User: A binder here has to cover greasy side chains, exposed backbone and charges of both signs on one surface. How does a minibinder manage that against this SRPBCC family protein from Alphaproteobacteria?

Target: MKGAIMDVEVSVIIPFAAEKVWTLVGGFNLLPAISSGCVTSTLEDGGRVRVLTNKDGSILWERMLSFDDAARQLSYLITDSKGFSSAYDVGYIGTVKVCEKDKHTAIFLYKGDFEPTPGTTVEAARAAVNAFAQDCAKGIERVLQRLEKR

Starting binder: MSELLKEFKKAAEELKKAEDSGDEGAIVELLAINKDAVKEYPDDEDNKEFNKIQKELVEILKR

Predicted structure:
Amino acid sequence: MKGAIMDVEVSVIIPFAAEKVWTLVGGFNLLPAISSGCVTSTLEDGGRVRVLTNKDGSILWERMLSFDDAARQLSYLITDSKGFSSAYDVGYIGTVKVCEKDKHTAIFLYKGDFEPTPGTTVEAARAAVNAFAQDCAKGIERVLQRLEKR
Amino acid sequence: MSELLKEFKKAAEELKKAEDSGDEGAIVELLAINKDAVKEYPDDEDNKEFNKIQKELVEILKR
């Protein structure tokens, strides 16, 4: 039985200014620098699609749906996949937003809107989105710590 | 080649020259150019060059 459409939101505090976080995260082609499971990201279709190769050998095609530099927000859609076995698949919409908490601290907001794959429980689907967001937040912090003399 | 791709390529070449020095300022500048260039939707040939330079940037960021 297919599950209902899910909306999973994750919020992570990052101890760096929002603009520094956004300069990294807003680079649609830079996911391999912040996600531990992602090996490469290759742009296609004039930069509108990122093609991800992952450590497990899977491939994802993700089309940018929106990009708002002033709002520090972007969203994307998984349009195709190969060998990808996850709580979600084609049709998944990811939304990234970076908010300022204060001048030295950002809030990394991530949202997944999707229908869970067959056999995936609601709890497993929430855990998968949370794990991805937490992994990316750790990667963002790691990169920014190395770029600053703190 | 778009003007942003020219800037991206030039910044990446300067970063390679300074790679052993650990010039974090050059990396931050390259990140900013990369973000602007990605949203410009360059043509297929420009995409190939962006992808080449992006792979080098990712390697540096992961070090």

Expert: Its second helix lies against target Trp22, Thr23 and Phe28, and its third against target Pro32, Ala33 and Thr42. Every structure and binding outcome here is predicted, not measured.

User: How does the binder mutant with Leu31Thr, Val58Ile and Leu61Glu stack up against the start?

Expert: Far behind in predicted binding. Val58 and Leu61 originally rest on target Pro32 and Ala33, and the mutant has no reliable placement. Making two leucines polar may be costly, but the swaps can't be separated.

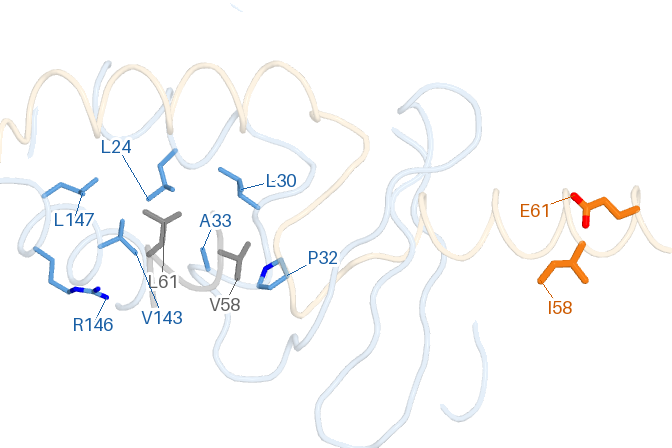
Leu61Glu and Val58Ile, overlaid on the earlier pose near target Pro32 and Ala33, with old side chains gray, new ones orange and target residues blue. Dashes in these pictures mark polar contacts in a single prediction; the text follows the consensus of the predictions, so the two can differ.

User: Do Ile27Leu, Val28His and Leu31Val weaken or strengthen the grip?

Expert: They strengthen the predicted grip, making this the best design so far. Leu27 keeps the contact with target Leu147, which His28 only grazes. Val31 settles against target Thr23 and Leu24, which leucine hardly reached, so the smaller side chain may fit better.

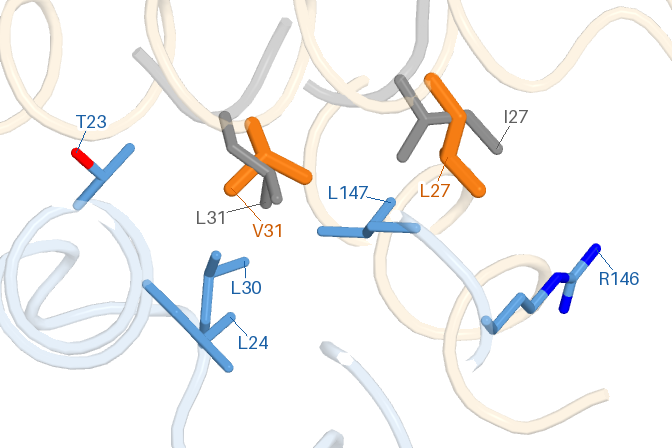
Leu31Val and Ile27Leu near target Thr23, Leu24 and Leu147.

User: Weaker or stronger with Lys55His added?

Expert: Stronger in prediction, and it is kept. Like lysine, histidine hydrogen-bonds to target Thr42, but it also leans on that residue and bonds to the backbone of target Ser41. A compact polar ring seems to suit this strand.

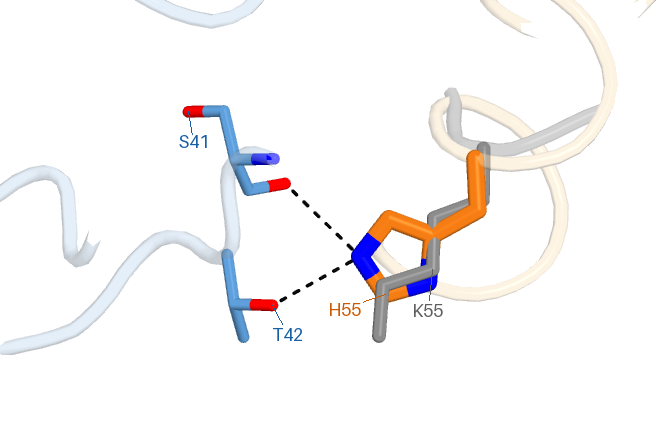
Lys55His beside target Ser41 and Thr42.

User: Is binding lower or higher after His28Leu, Lys35Ile and Val38Leu?

Expert: Lower, as modelled. Ile35 still touches target Trp22 but cannot make lysine's salt bridge to target Asp69. Leu28 shifts from target Leu147 to Lys20, and Leu38 trades target Leu43 for Gly27 and Phe28.

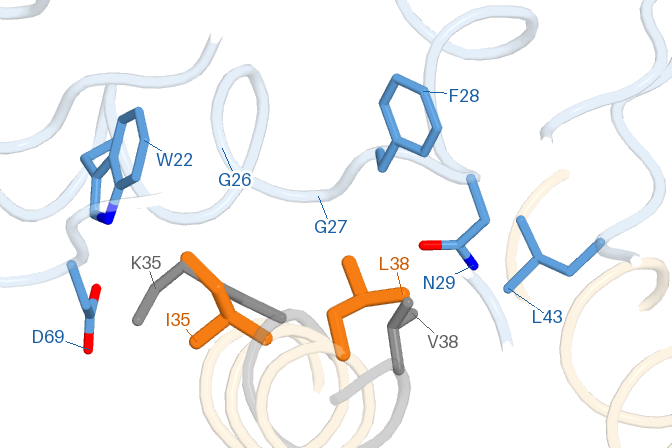
Lys35Ile and Val38Leu near target Trp22, Phe28 and Asp69.

User: Would a mutant with Glu24Ile, Lys35Asp and Lys62Glu beat the best design so far?

Expert: Probably not; it is predicted to fall far short. No dependable pose emerges. The swaps remove the partners of target Arg146, Arg150 and Asp69, and Asp35 could repel that aspartate.

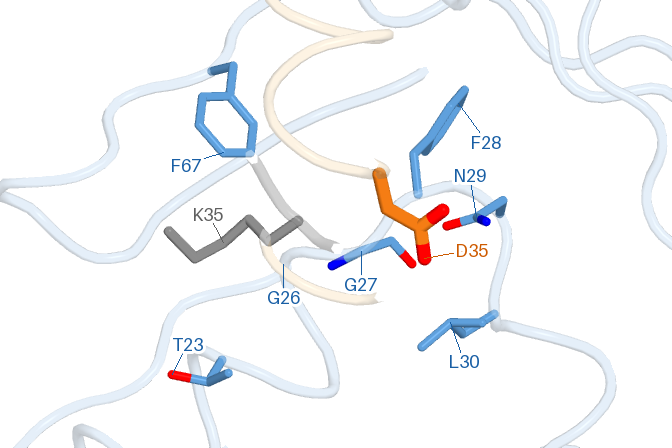
Lys35Asp, overlaid on the earlier pose near target Thr23, Gly26 and Phe67.

User: Where does Leu61Arg alone stand?

Expert: Far behind, by prediction. Leucine sits against target Ala33, while the arginine mutant finds no convincing position. A long, charged side chain probably suits this nonpolar spot poorly.

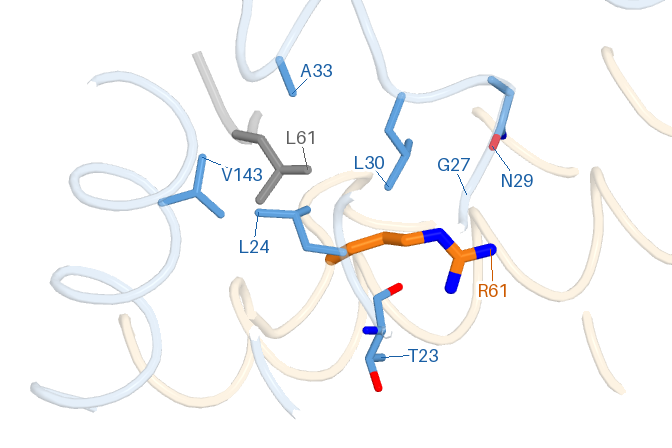
Leu61Arg, overlaid on the earlier pose near target Leu30, Ala33 and Val143.

User: Do Glu24Arg, Val38Arg and Asn51Arg loosen or tighten the hold?

Expert: They loosen the modelled hold. Position 24 goes from pairing with target Arg146 to facing it with like charge. Arg51 loses asparagine's hydrogen bond to the backbone of target Leu43, while Arg38 reaches target Phe67.

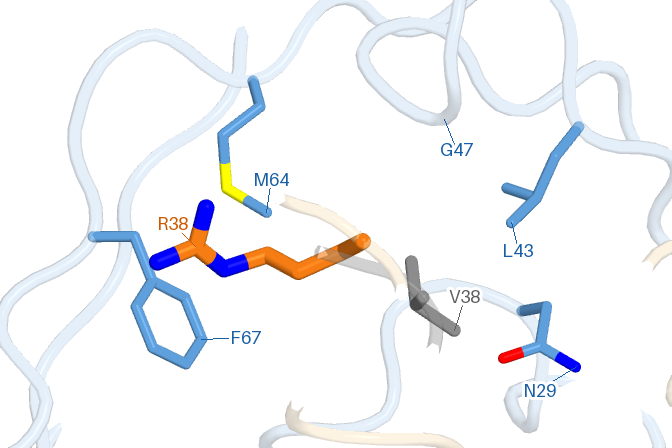
Val38Arg near target Asn29, Leu43 and Phe67.

User: Weaker or stronger with Leu27Trp, Tyr41Ala and His55Asn?

Expert: Weaker, as computed. Trp27 adds contact with target Arg146, but Ala41 gives up tyrosine's backbone hydrogen bond and packing around target Leu43. Asn55 loses the bonds to target Ser41 and Thr42. Both smaller residues seem to lack the reach.

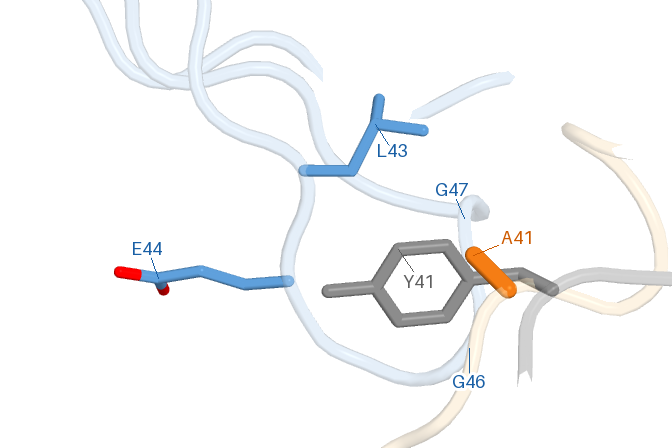
Tyr41Ala near target Leu43, Gly46 and Gly47.

User: Is binding lower or higher after Leu27Val, Lys39Glu and Leu61Phe?

Expert: Predicted binding is much lower. The original residues touch target Leu147, Phe67 and Ala33, respectively, and the mutant's placement is uncertain. Phenylalanine may be too bulky, or glutamate unwelcome near target Asp69.

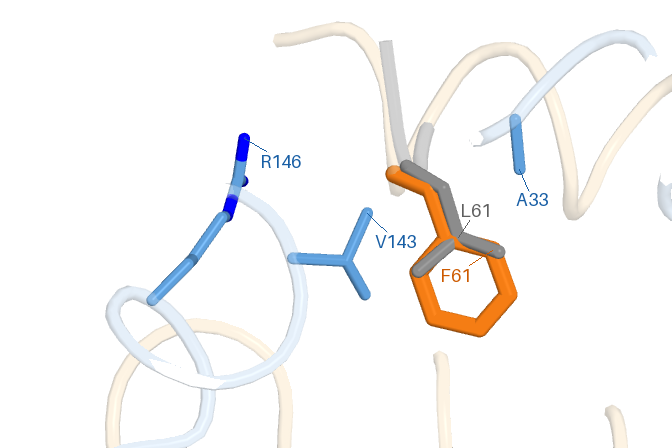
Leu61Phe near target Ala33, Val143 and Arg146.

User: If built, would Val31Tyr with Phe50Tyr and Ile60Val come out ahead?

Expert: Probably not; the prediction puts it far behind. With no trustworthy pose, I can only suspect that tyrosine crowds the space where Val31 meets target Leu147. Phe50's contact with target Leu43 could also suffer.

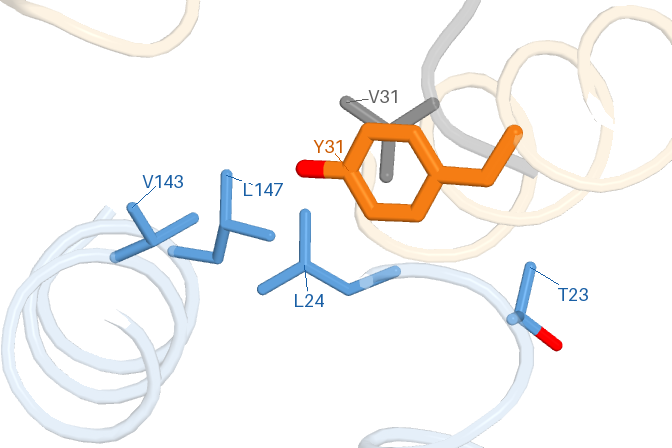
Val31Tyr near target Thr23, Leu24 and Leu147.

User: How do Val31Glu, Val58Ile and Lys62Arg compare with the best design so far?

Expert: Far behind in the modelling. There is no settled pose. The swaps at 58 and 62, both beside target Pro32, are chemically mild, whereas Glu31 would bring charge against leucines, making it the likelier cause.

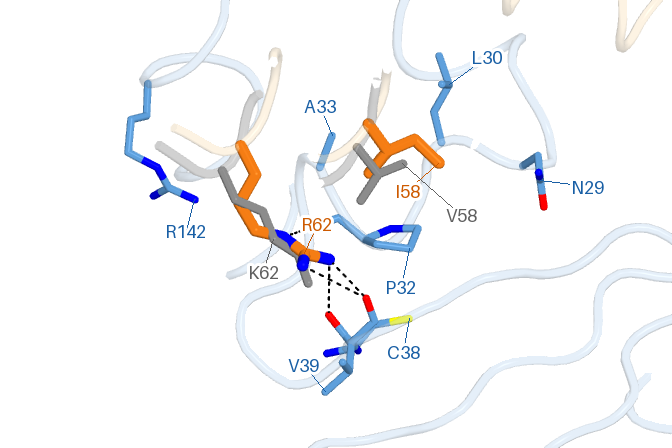
Lys62Arg and Val58Ile near target Leu30, Pro32 and Val39.

User: Do Leu27Asp, Val31Ser and Tyr41Val weaken or strengthen the grip?

Expert: They greatly weaken the predicted grip. Asp27 all but leaves target Leu147, Ser31 moves from it to target Thr23, and Val41 loses the hydrogen bond to target Leu43. Nonpolar coverage apparently shrinks in two places.

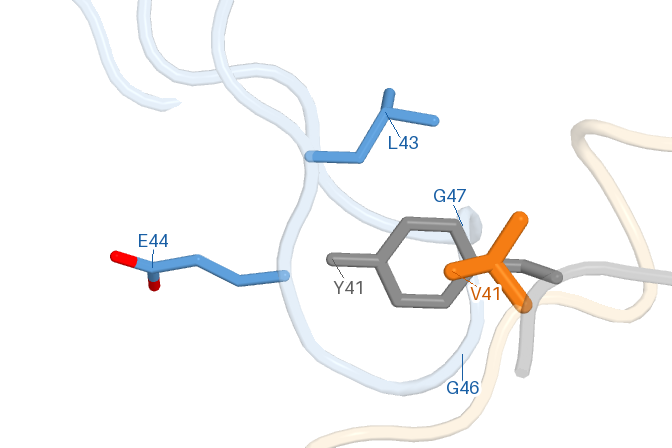
Tyr41Val near target Leu43, Gly46 and Gly47.

User: Weaker or stronger with Leu27Ile, Lys35Arg and Lys39Tyr?

Expert: Weaker, the prediction says. Ile27 and Tyr39 keep their predecessors' contacts. Arg35 retains the salt bridge to target Asp69 but leaves target Trp22 and Phe67, so charge alone may not be enough.

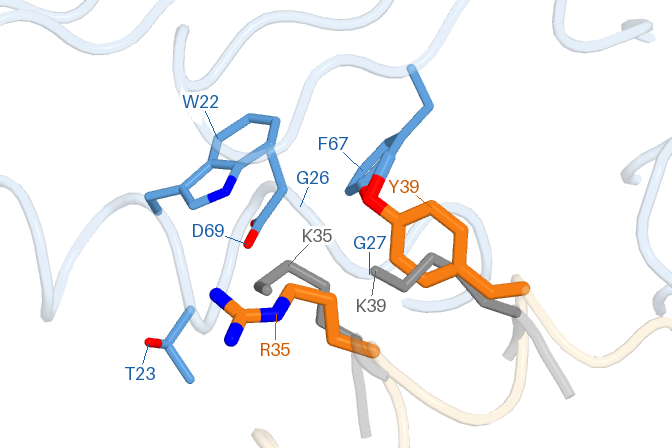
Lys35Arg and Lys39Tyr near target Trp22, Phe67 and Asp69.

User: Is binding lower or higher after Asn51Met, His55Tyr and Lys62Thr?

Expert: Much lower, as computed. Each new residue still touches the target, but their hydrogen bonds to the backbone of target Leu43, Ser41 and Val39 disappear. That strand seems to need polar partners of the right shape.

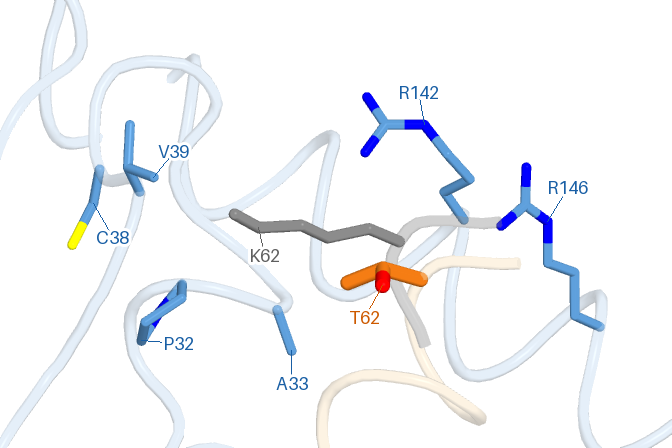
Lys62Thr near target Pro32, Ala33 and Val39.

User: Would Val31Thr alone beat the best design so far?

Expert: Probably not; it is expected to fall far short. Valine rests on target Leu147, whereas threonine merely brushes target Thr23. They are nearly the same size, so replacing a methyl with a hydroxyl in greasy surroundings is the likely cost.

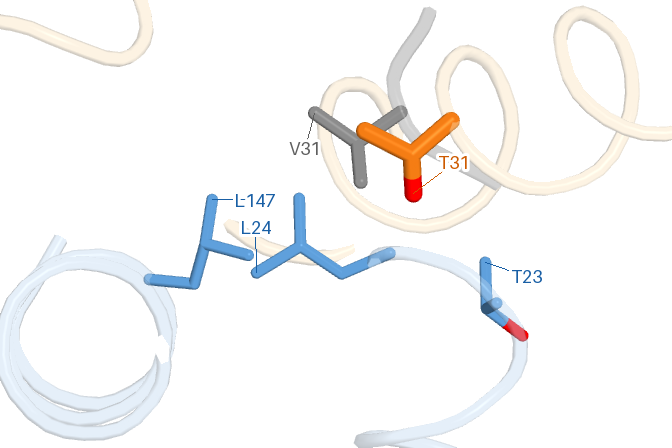
Val31Thr near target Thr23, Leu24 and Leu147.

User: How does Lys35Leu with Lys62Tyr stack up?

Expert: Far behind in predicted binding. The pose becomes unreliable. Leucine cannot pair with target Asp69, and tyrosine may not reproduce lysine's bond to the backbone of target Val39.

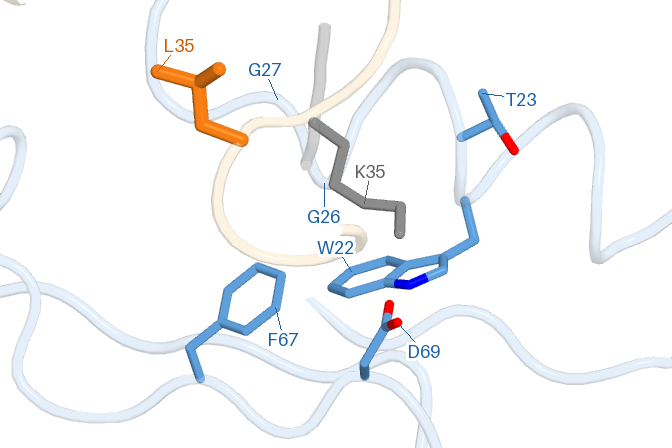
Lys35Leu, overlaid on the earlier pose near target Trp22, Phe67 and Asp69.

User: Do Glu24Gln and Lys35Glu loosen or tighten the hold?

Expert: They loosen the modelled hold greatly. Gln24 forfeits the salt bridges to target Arg146 and Arg150. Glu35 hydrogen-bonds to target Trp22, but probably repels target Asp69, which lysine attracted.

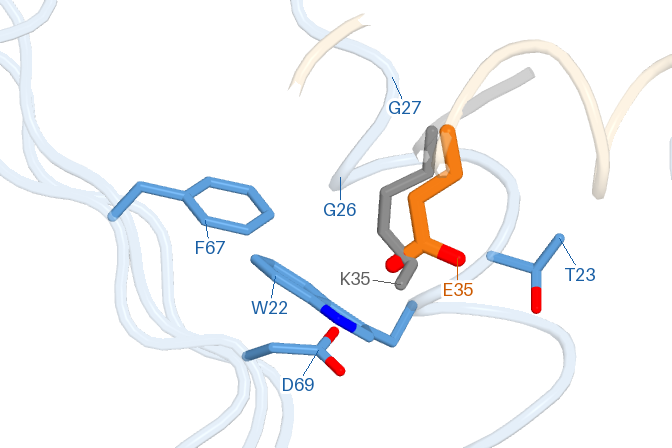
Lys35Glu near target Trp22 and Asp69.

User: Weaker or stronger with Glu24Asp and Gln54Ser?

Expert: Stronger, as predicted, so this becomes the best design so far. Asp24 touches target Arg150 but loses both salt bridges. Ser54 keeps only the hydrogen bond to target Asn29, dropping one to target Ser41. Binder Arg63 gains a backbone bond to target Arg146, but the contacts don't readily explain the improvement.

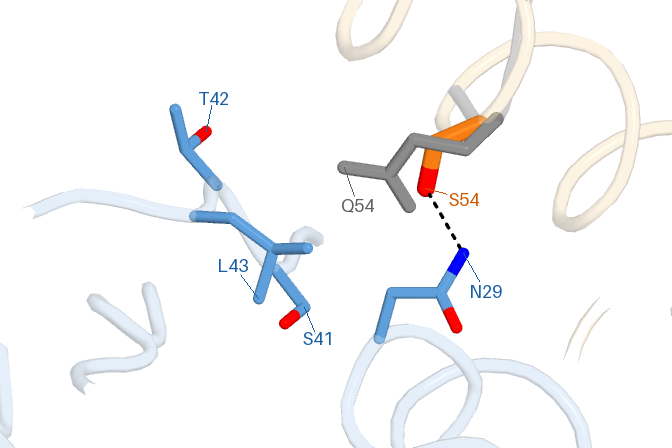
Gln54Ser near target Asn29 and Ser41.

User: Is binding lower or higher after Asp24Leu, Val38Arg and Pro42Val?

Expert: Predicted binding is higher, and all three are kept. Leu24 adds contact with target Leu147. Arg38 leaves target Asn29 and Leu43 to lie along Phe28, Met64 and Phe67, hydrogen-bonding to the backbone of target Gly27. Val42, unlike proline, has a backbone NH, and its backbone bonds to that of target Gly46. No swap can claim sole credit, and Val38Arg also appeared in a losing mutant.

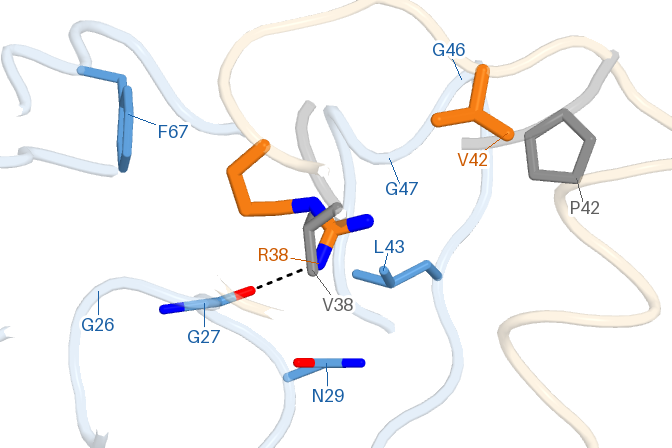
Val38Arg and Pro42Val near target Gly27, Gly46 and Phe67, with the old binder overlaid on the new pose.

User: Which design is best overall?

Expert: That last mutant, which has a confidently modelled interface and is predicted to bind far better than the start.

Final binder: MSELLKEFKKAAEELKKAEDSGDLGALHELVAINKDARKEYVDDEDNKEFNKISHELVEILKR

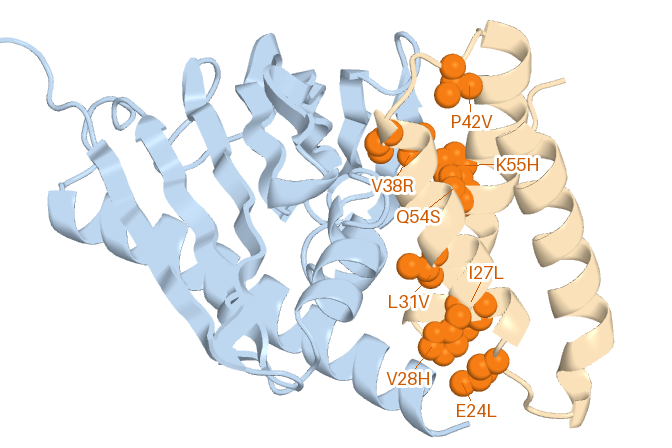
The final complex, with the target pale blue, the binder pale orange and side chains that differ from the start as orange spheres.

User: What does this target want from a binder?

Expert: The predictions favor nonpolar cover for target Leu24, Leu147 and Ala33: a small valine at binder position 31 and leucines at 27 and 61. Position 24 can be leucine too, so its salt bridges seem dispensable.

They favor lysine at binder 35, lying along target Trp22 and pairing with Asp69, although it was never swapped alone. Arg38 can fit beside it, depending on the accompanying swaps.

They also favor hydrogen bonds along the target stretch from Val39 to Gly46, supplied by binder Lys62, His55, Asn51, Tyr41 and the backbone of Val42. Of these, only His55 has support from a single swap.

The clearest things to avoid are threonine at 31 and arginine at 61. Combined swaps also argue against other polar or bulky residues at those positions, an acid at 35 and a smaller side chain at 41.